A glutamate near the end of a helix, with arginines and an aspartate just before it and a short loop just after, lay at the centre of this antibody's site. The target was a phospholipase/carboxylesterase/thioesterase domain-containing protein from Burkholderiales, possibly one domain of the full protein, and the binder was an Fv. All structures and binding effects described here came from prediction, and none was measured.

Target sequence: MIRFLAQLQSAYDIDPQKTVISGFSQGGILSASVALSAPECVAGFGVLSGRILPELEPHLAGTERLAKLRGFIGHGECDSKLPVTWAQRSDRLLDELGVAHLTRLYPIDHEISAAMQADFLQWLQGVTKAH

Starting Fv: VH: EVQLQESGPSLVKPSQTLSLTCSVTGDSDDDDSWSWIRKFPGNKLEYMGYIFYKDLTSYHPSLKSRISITRDTSKNQHYLQLSSVTTEDTATYYCANIPRGYWGEGTLVTVSA VL: DIVLTQSPATLSVTPGDSVSLSCRASQSIYPNLHWYQQKSHESPRLLIKYVSQLLSGIPSRFSGSGSGTDFTLSINSVETEDFGMYFCQQVVQSSRTFGGGTKLEIK

Predicted complex (target, then binder):
Amino acid sequence: MIRFLAQLQSAYDIDPQKTVISGFSQGGILSASVALSAPECVAGFGVLSGRILPELEPHLAGTERLAKLRGFIGHGECDSKLPVTWAQRSDRLLDELGVAHLTRLYPIDHEISAAMQADFLQWLQGVTKAH
Amino acid sequence: EVQLQESGPSLVKPSQTLSLTCSVTGDSDDDDSWSWIRKFPGNKLEYMGYIFYKDLTSYHPSLKSRISITRDTSKNQHYLQLSSVTTEDTATYYCANIPRGYWGEGTLVTVSA
Amino acid sequence: DIVLTQSPATLSVTPGDSVSLSCRASQSIYPNLHWYQQKSHESPRLLIKYVSQLLSGIPSRFSGSGSGTDFTLSINSVETEDFGMYFCQQVVQSSRTFGGGTKLEIK
């Protein structure tokens, strides 16, 4: 994935600082894994009803490399497939890694609500605006 | 309710290894963060490092040649070891889960001959 | 290393006053700045993460703001329980340097 993003950005002259990677469930897991291991490839990442894998530990980038990254965590409080405790653990991990982020919980199951989508889009505008 | 308590010697001689234990009681999570912070005379705080999950550690660069933070999940304990101490290591040492707001009371360690 | 300079060193106020505490970084660190409180004979605690995000249980009279190198902790209508030390912290480098602190004391 990382090599693909770099090739795509080079081929289409895409600024990594205006690239956000996100996904739902397993796509959210992959999005966090790419961003936290290769933070120069993206400006931010979104984890929508996903989790940050403990197995990612040996691949995490160093503290200063992560400091420019921005994260969004959206999760259902009633998620029957990935319990909400995974979002809470992800929130604390990003605090300890020094990754600025926004965490929002919603009264839904394993899904994306209109409220989650609206919050994600508002967050995305903040990340891509550069200032 | 989660409670943290530091324990270990209050007096250590120069060149020895400072060893402290943080004991956690109550509900705790193996997938969580445990930090060590110290406060020097004169109200100066220093972040020493953390251990996260099982083996993810990060240390203050000035300490990384002398510091080790480890854990024993079966005992709900975390350990700080700081080798080759000098009088400049005299401080109050705290263990914490900072994001969850859990802190020990702190333990004063004096390094003197 | 990133240096954090807090001012003033001491701020004497009467309960009910509104106050602002300053933290200046030696380089741009936004939004990677936290605020801690430590009352006499207590352990430190995290008040605000990432400039402006209040931790759970922190009163709404506390707020944070800033950009670039300049950051402010504001307390609207200081209460007697708020007196103590306040520290800013950078979370860009693994040193996670603290500022020297501001003492908030009763006038």

Antibody residues carry the prefix H: or L: for the heavy or light chain, and target residues have no prefix. Numbering runs sequentially along each chain and follows no antibody scheme.

In the starting model, the central glutamate, Glu96, formed a hydrogen bond with H:Ser33 and a salt bridge with L:Arg96. The CDR-H1 aspartates H:Asp29, H:Asp31 and H:Asp32 faced Arg89 and Arg92, while L:Lys49 paired with Asp91 and Asp95. CDR-L2 lay along the stretch from Gly98 to His101. Each variant below was made from the best design so far and compared with it.

## H:Leu56 in CDR-H2

H:Leu56→Arg made no appreciable difference to predicted binding. The leucine had packed against Glu57 and shared a backbone hydrogen bond with it. The arginine packed against Glu57 and Leu60 and hydrogen-bonded to the backbone of Ala61, and L:Gln93 came into contact with Glu64. However, the salt bridges from H:Asp32 to Arg92 and from L:Arg96 to Glu96 disappeared. Gains and losses may have cancelled, and the starting design was kept.

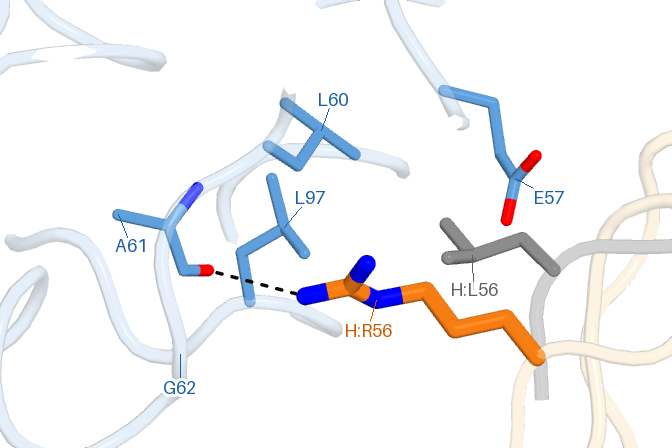
H:Leu56→Arg is shown with Glu57, Leu60 and Ala61, with the old side chain in gray, the new one in orange and target residues in blue. Dashes in these pictures mark polar contacts in a single prediction; the description keeps to bonds found in a majority of the models.

## L:Gln53 in CDR-L2

The calculation strongly disfavored L:Gln53→Ser. The glutamine had formed a hydrogen bond to the backbone of His101, in a strand of the target, and the variant could not be placed reliably on the site. Serine is also polar, but it was probably too short to reach that backbone. The glutamine stayed.

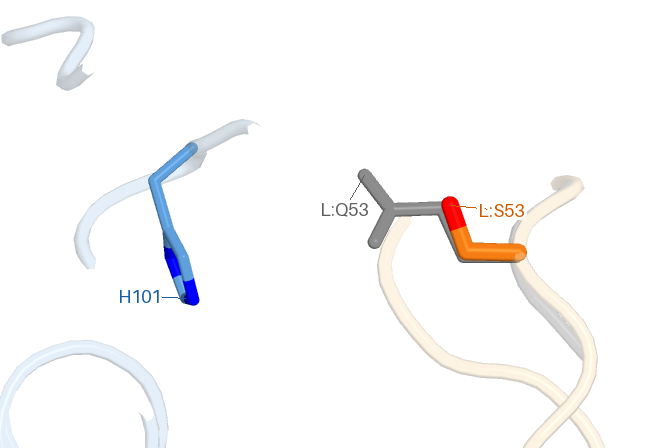
L:Gln53→Ser is shown beside His101.

## L:Pro31 in CDR-L1

L:Pro31→Glu was expected to give a stronger binder. The proline had only packed against Arg70, whereas the glutamate kept that packing and added a salt bridge. Giving the arginine an opposite charge was the likeliest source of the gain. The surroundings also shifted: L:Tyr30 settled against Ala67 and Lys68, and H:Tyr50 against Glu96, while packing between H:Asp32 and Arg92 and between H:Pro99 and Glu96 fell away. This variant became the best design so far.

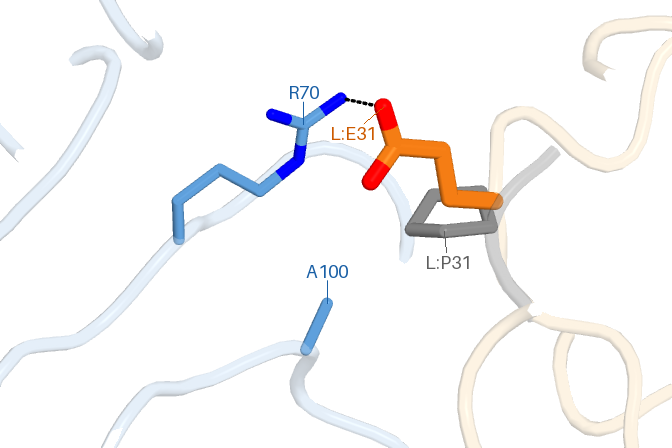
L:Pro31→Glu is shown with Arg70 and Ala100.

## L:Gln27 in CDR-L1

With L:Gln27→His, predicted binding stayed about the same. The glutamine had only grazed Glu64, and the histidine made no consistent contact with the target. A position so far out on the rim probably contributed little with either residue. The mutation was not carried forward.

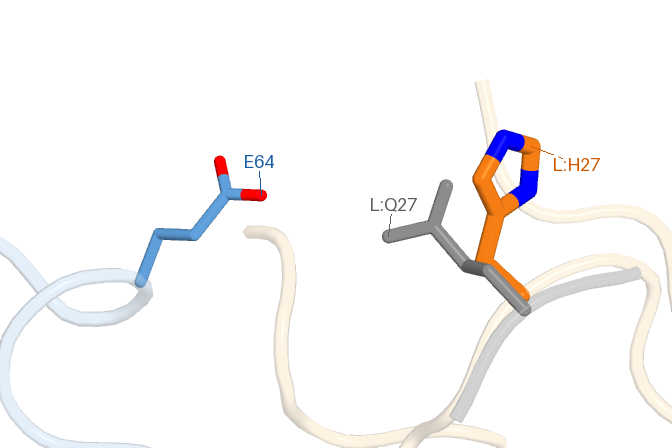
L:Gln27→His is shown near Glu64.

## H:Tyr53 in CDR-H2

H:Tyr53→Lys was predicted to be a much weaker binder. The tyrosine had packed on Pro54. The lysine instead lay against Glu57 and formed a salt bridge with it, and L:Val92 gained a backbone hydrogen bond to Thr63. These contacts did not explain so large a drop, although a positive charge may have been poorly suited to a position near Arg89. A new salt bridge was no guarantee of a better prediction, and the tyrosine was retained.

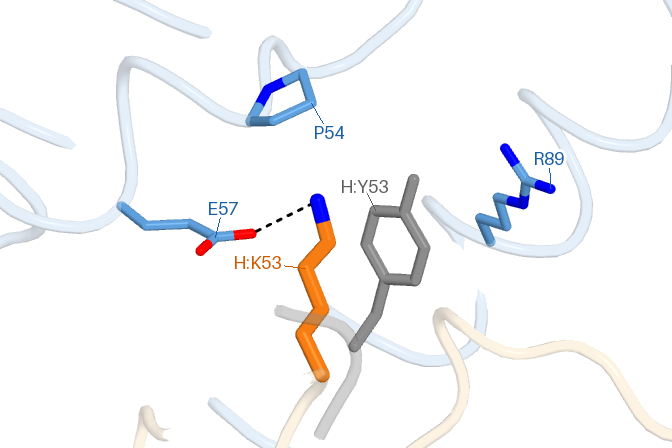
H:Tyr53→Lys is shown among Pro54, Glu57 and Arg89.

## L:Arg96 in CDR-L3

L:Arg96→Met was heavily disfavored by the calculation. The arginine had packed against the target's Glu96, formed a salt bridge with its side chain and hydrogen-bonded to its backbone. With methionine, the model settled on no dependable binding mode. Methionine is long and flexible but has neither the charge nor the hydrogen-bond donors, which suggested that this polar anchoring mattered. The mutation was dropped.

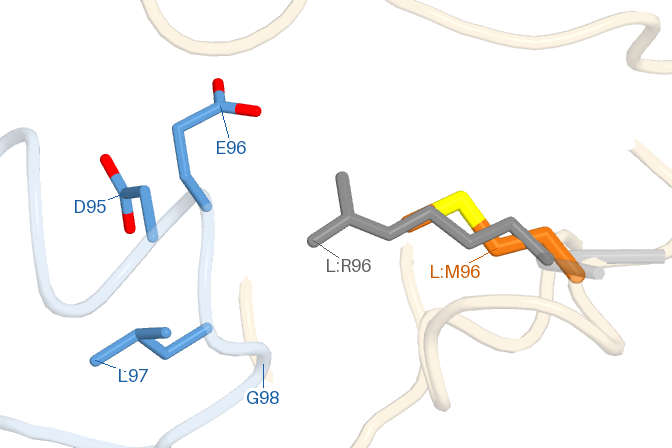
L:Arg96→Met is shown with the target's Asp95, Glu96, Leu97 and Gly98.

## L:Tyr50 in CDR-L2

A far weaker binder was expected from L:Tyr50→Asp. The tyrosine had lain across Gly98, Val99, Ala100 and His101 and hydrogen-bonded to the backbone of Leu94 and Val99. The variant's position on the target was uncertain. Exposed backbone and small side chains suit a flat ring with a polar tip, and aspartate probably could neither cover this surface nor reach the same partners. The tyrosine remained.

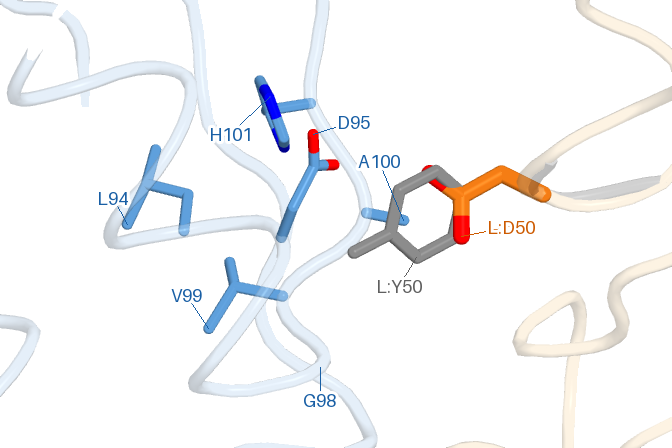
L:Tyr50→Asp is shown with Leu94, Asp95 and Gly98 to His101, with the variant laid onto the earlier design's pose.

## L:Val92 in CDR-L3

L:Val92→Phe lowered predicted binding sharply. The valine had packed against Glu64 and Ala67, and its backbone had hydrogen-bonded to that of Glu64. No trustworthy complex emerged for the variant. A backbone pairing holds two chains close together, so there may have been no room for a phenyl ring. The valine was kept.

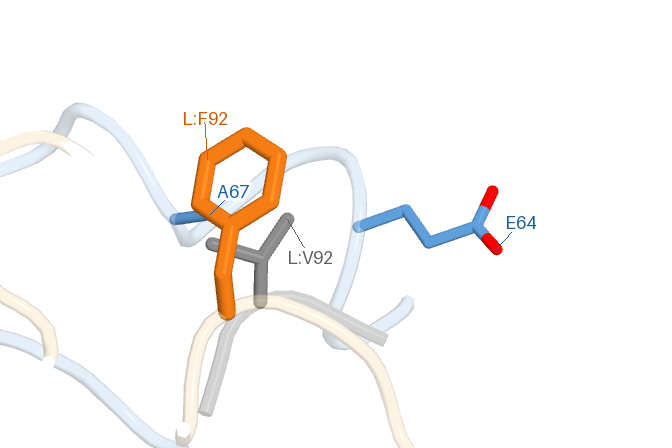
L:Val92→Phe is shown against Glu64 and Ala67.

## L:Tyr30 in CDR-L1

The calculation came down firmly against L:Tyr30→Gly. The tyrosine had rested on Ala67 and Lys68, where a ring can cover a methyl group and the aliphatic part of a lysine. Without it, the Fv had no well-defined placement. Glycine removed that packing surface and may also have loosened the loop carrying L:Glu31. The mutation was discarded.

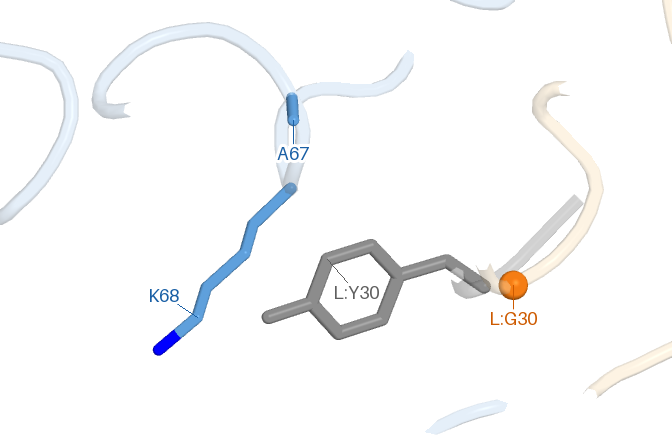
L:Tyr30→Gly is shown with Ala67 and Lys68.

## H:Tyr50 in CDR-H2

H:Tyr50→Gly was expected to bind much more weakly. The heavy-chain tyrosine had packed against Glu96, and the glycine made no lasting contact with the target. H:Phe52 now touched Glu96 but lost its packing on Leu93. The neighbouring ring appeared to fill part of the gap at the cost of a hydrophobic contact. The best design so far was unchanged.

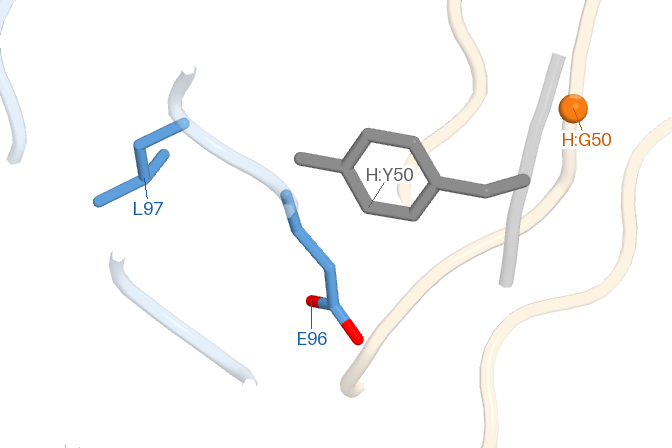
H:Tyr50→Gly is shown with Glu96 and Leu97.

## L:Val91 in CDR-L3

L:Val91→Phe was disfavored by a wide margin in the calculation. Both valine and phenylalanine packed on Gly98, but in the variant L:Tyr50 lost its own contact with that glycine. The larger ring apparently competed with the tyrosine for the same small patch and brought no new partner. The valine stayed in place.

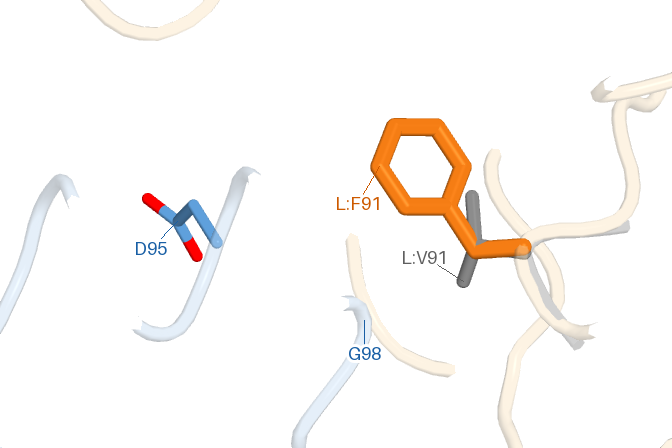
L:Val91→Phe is shown with Asp95 and Gly98.

## L:Tyr50 in CDR-L2, with a basic side chain

L:Tyr50→Arg was predicted to weaken binding greatly. Arginine is long and can donate hydrogen bonds, yet no reliable complex formed to replace the tyrosine's packing on Gly98 to His101 and its bonds to the Leu94 and Val99 backbone. Since both an acid and a base had fared badly here, the position probably depended on the shape and reach of the neutral ring. The mutation was not adopted.

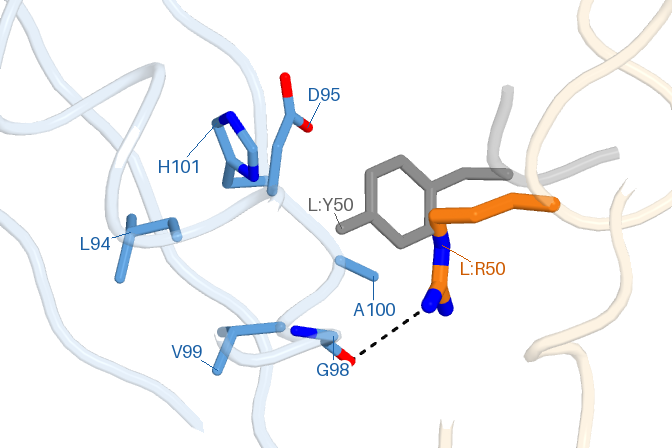
L:Tyr50→Arg is shown with Leu94, Asp95 and Gly98 to His101.

## H:Pro99 in CDR-H3

The calculation favored H:Pro99→Phe. In the best design so far, the proline had only brushed Asp95 and Glu96, and the phenylalanine packed against both. Even acidic residues offer methylene groups and backbone for a ring to rest on. In contrast to the two CDR-L3 valines, this position seemed to have spare room to fill. The variant, which also carried L:Glu31, became the best design so far.

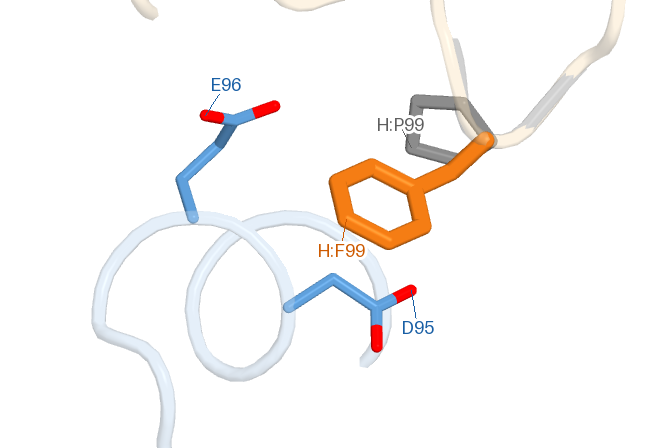
H:Pro99→Phe is shown against Asp95 and Glu96.

## H:Tyr53 in CDR-H2, with an amide side chain

H:Tyr53→Asn was roughly neutral in the calculation. The tyrosine had by now packed on both Pro54 and Arg89. The asparagine packed against Glu57 and hydrogen-bonded to Glu57 and Arg89, while H:Phe52 lost its contact with Arg89. An amide can both donate and accept hydrogen bonds, and these bonds may have offset the lost packing. The ring was therefore dispensable in this background, which hinted that the lysine's charge or length had been the earlier problem. The tyrosine was kept.

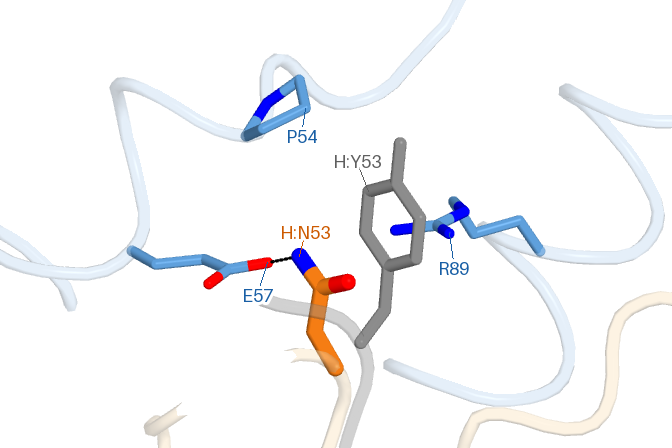
H:Tyr53→Asn is shown among Pro54, Glu57 and Arg89.

## What the target asks of a binder

The best design overall was L:Pro31→Glu/H:Pro99→Phe. Its interface was modelled with confidence, and it was expected to be a much stronger binder than the starting Fv.

Final Fv: VH: EVQLQESGPSLVKPSQTLSLTCSVTGDSDDDDSWSWIRKFPGNKLEYMGYIFYKDLTSYHPSLKSRISITRDTSKNQHYLQLSSVTTEDTATYYCANIFRGYWGEGTLVTVSA VL: DIVLTQSPATLSVTPGDSVSLSCRASQSIYENLHWYQQKSHESPRLLIKYVSQLLSGIPSRFSGSGSGTDFTLSINSVETEDFGMYFCQQVVQSSRTFGGGTKLEIK

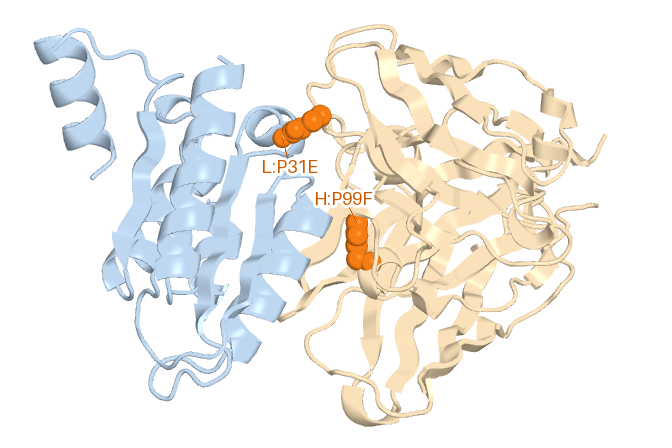
The whole final complex is shown with the target in pale blue, the Fv in pale orange and the side chains that differ from the start as orange spheres.

The predictions favored holding Glu96 with a positive hydrogen-bond donor at L:96 and aromatic rings at H:50 and H:99, the latter also covering Asp95. Along the neighbouring loop and strand, they favored tyrosine at L:50 and a polar side chain with glutamine's reach at L:53. Toward Ala67, Lys68 and Arg70, they favored a ring at L:30 and an acid at L:31. The CDR-H1 aspartates opposite Arg89 and Arg92 persisted in the final model, as did L:Lys49 opposite Asp95, but none was tested by mutation.

The calculations argued against enlarging the valines at L:91 and L:92 to phenylalanine, reducing contacting tyrosines to glycine, putting either charge at L:50, or placing lysine at H:53. They tolerated histidine at L:27, arginine at H:56 and asparagine at H:53, with no predicted gain from any of them.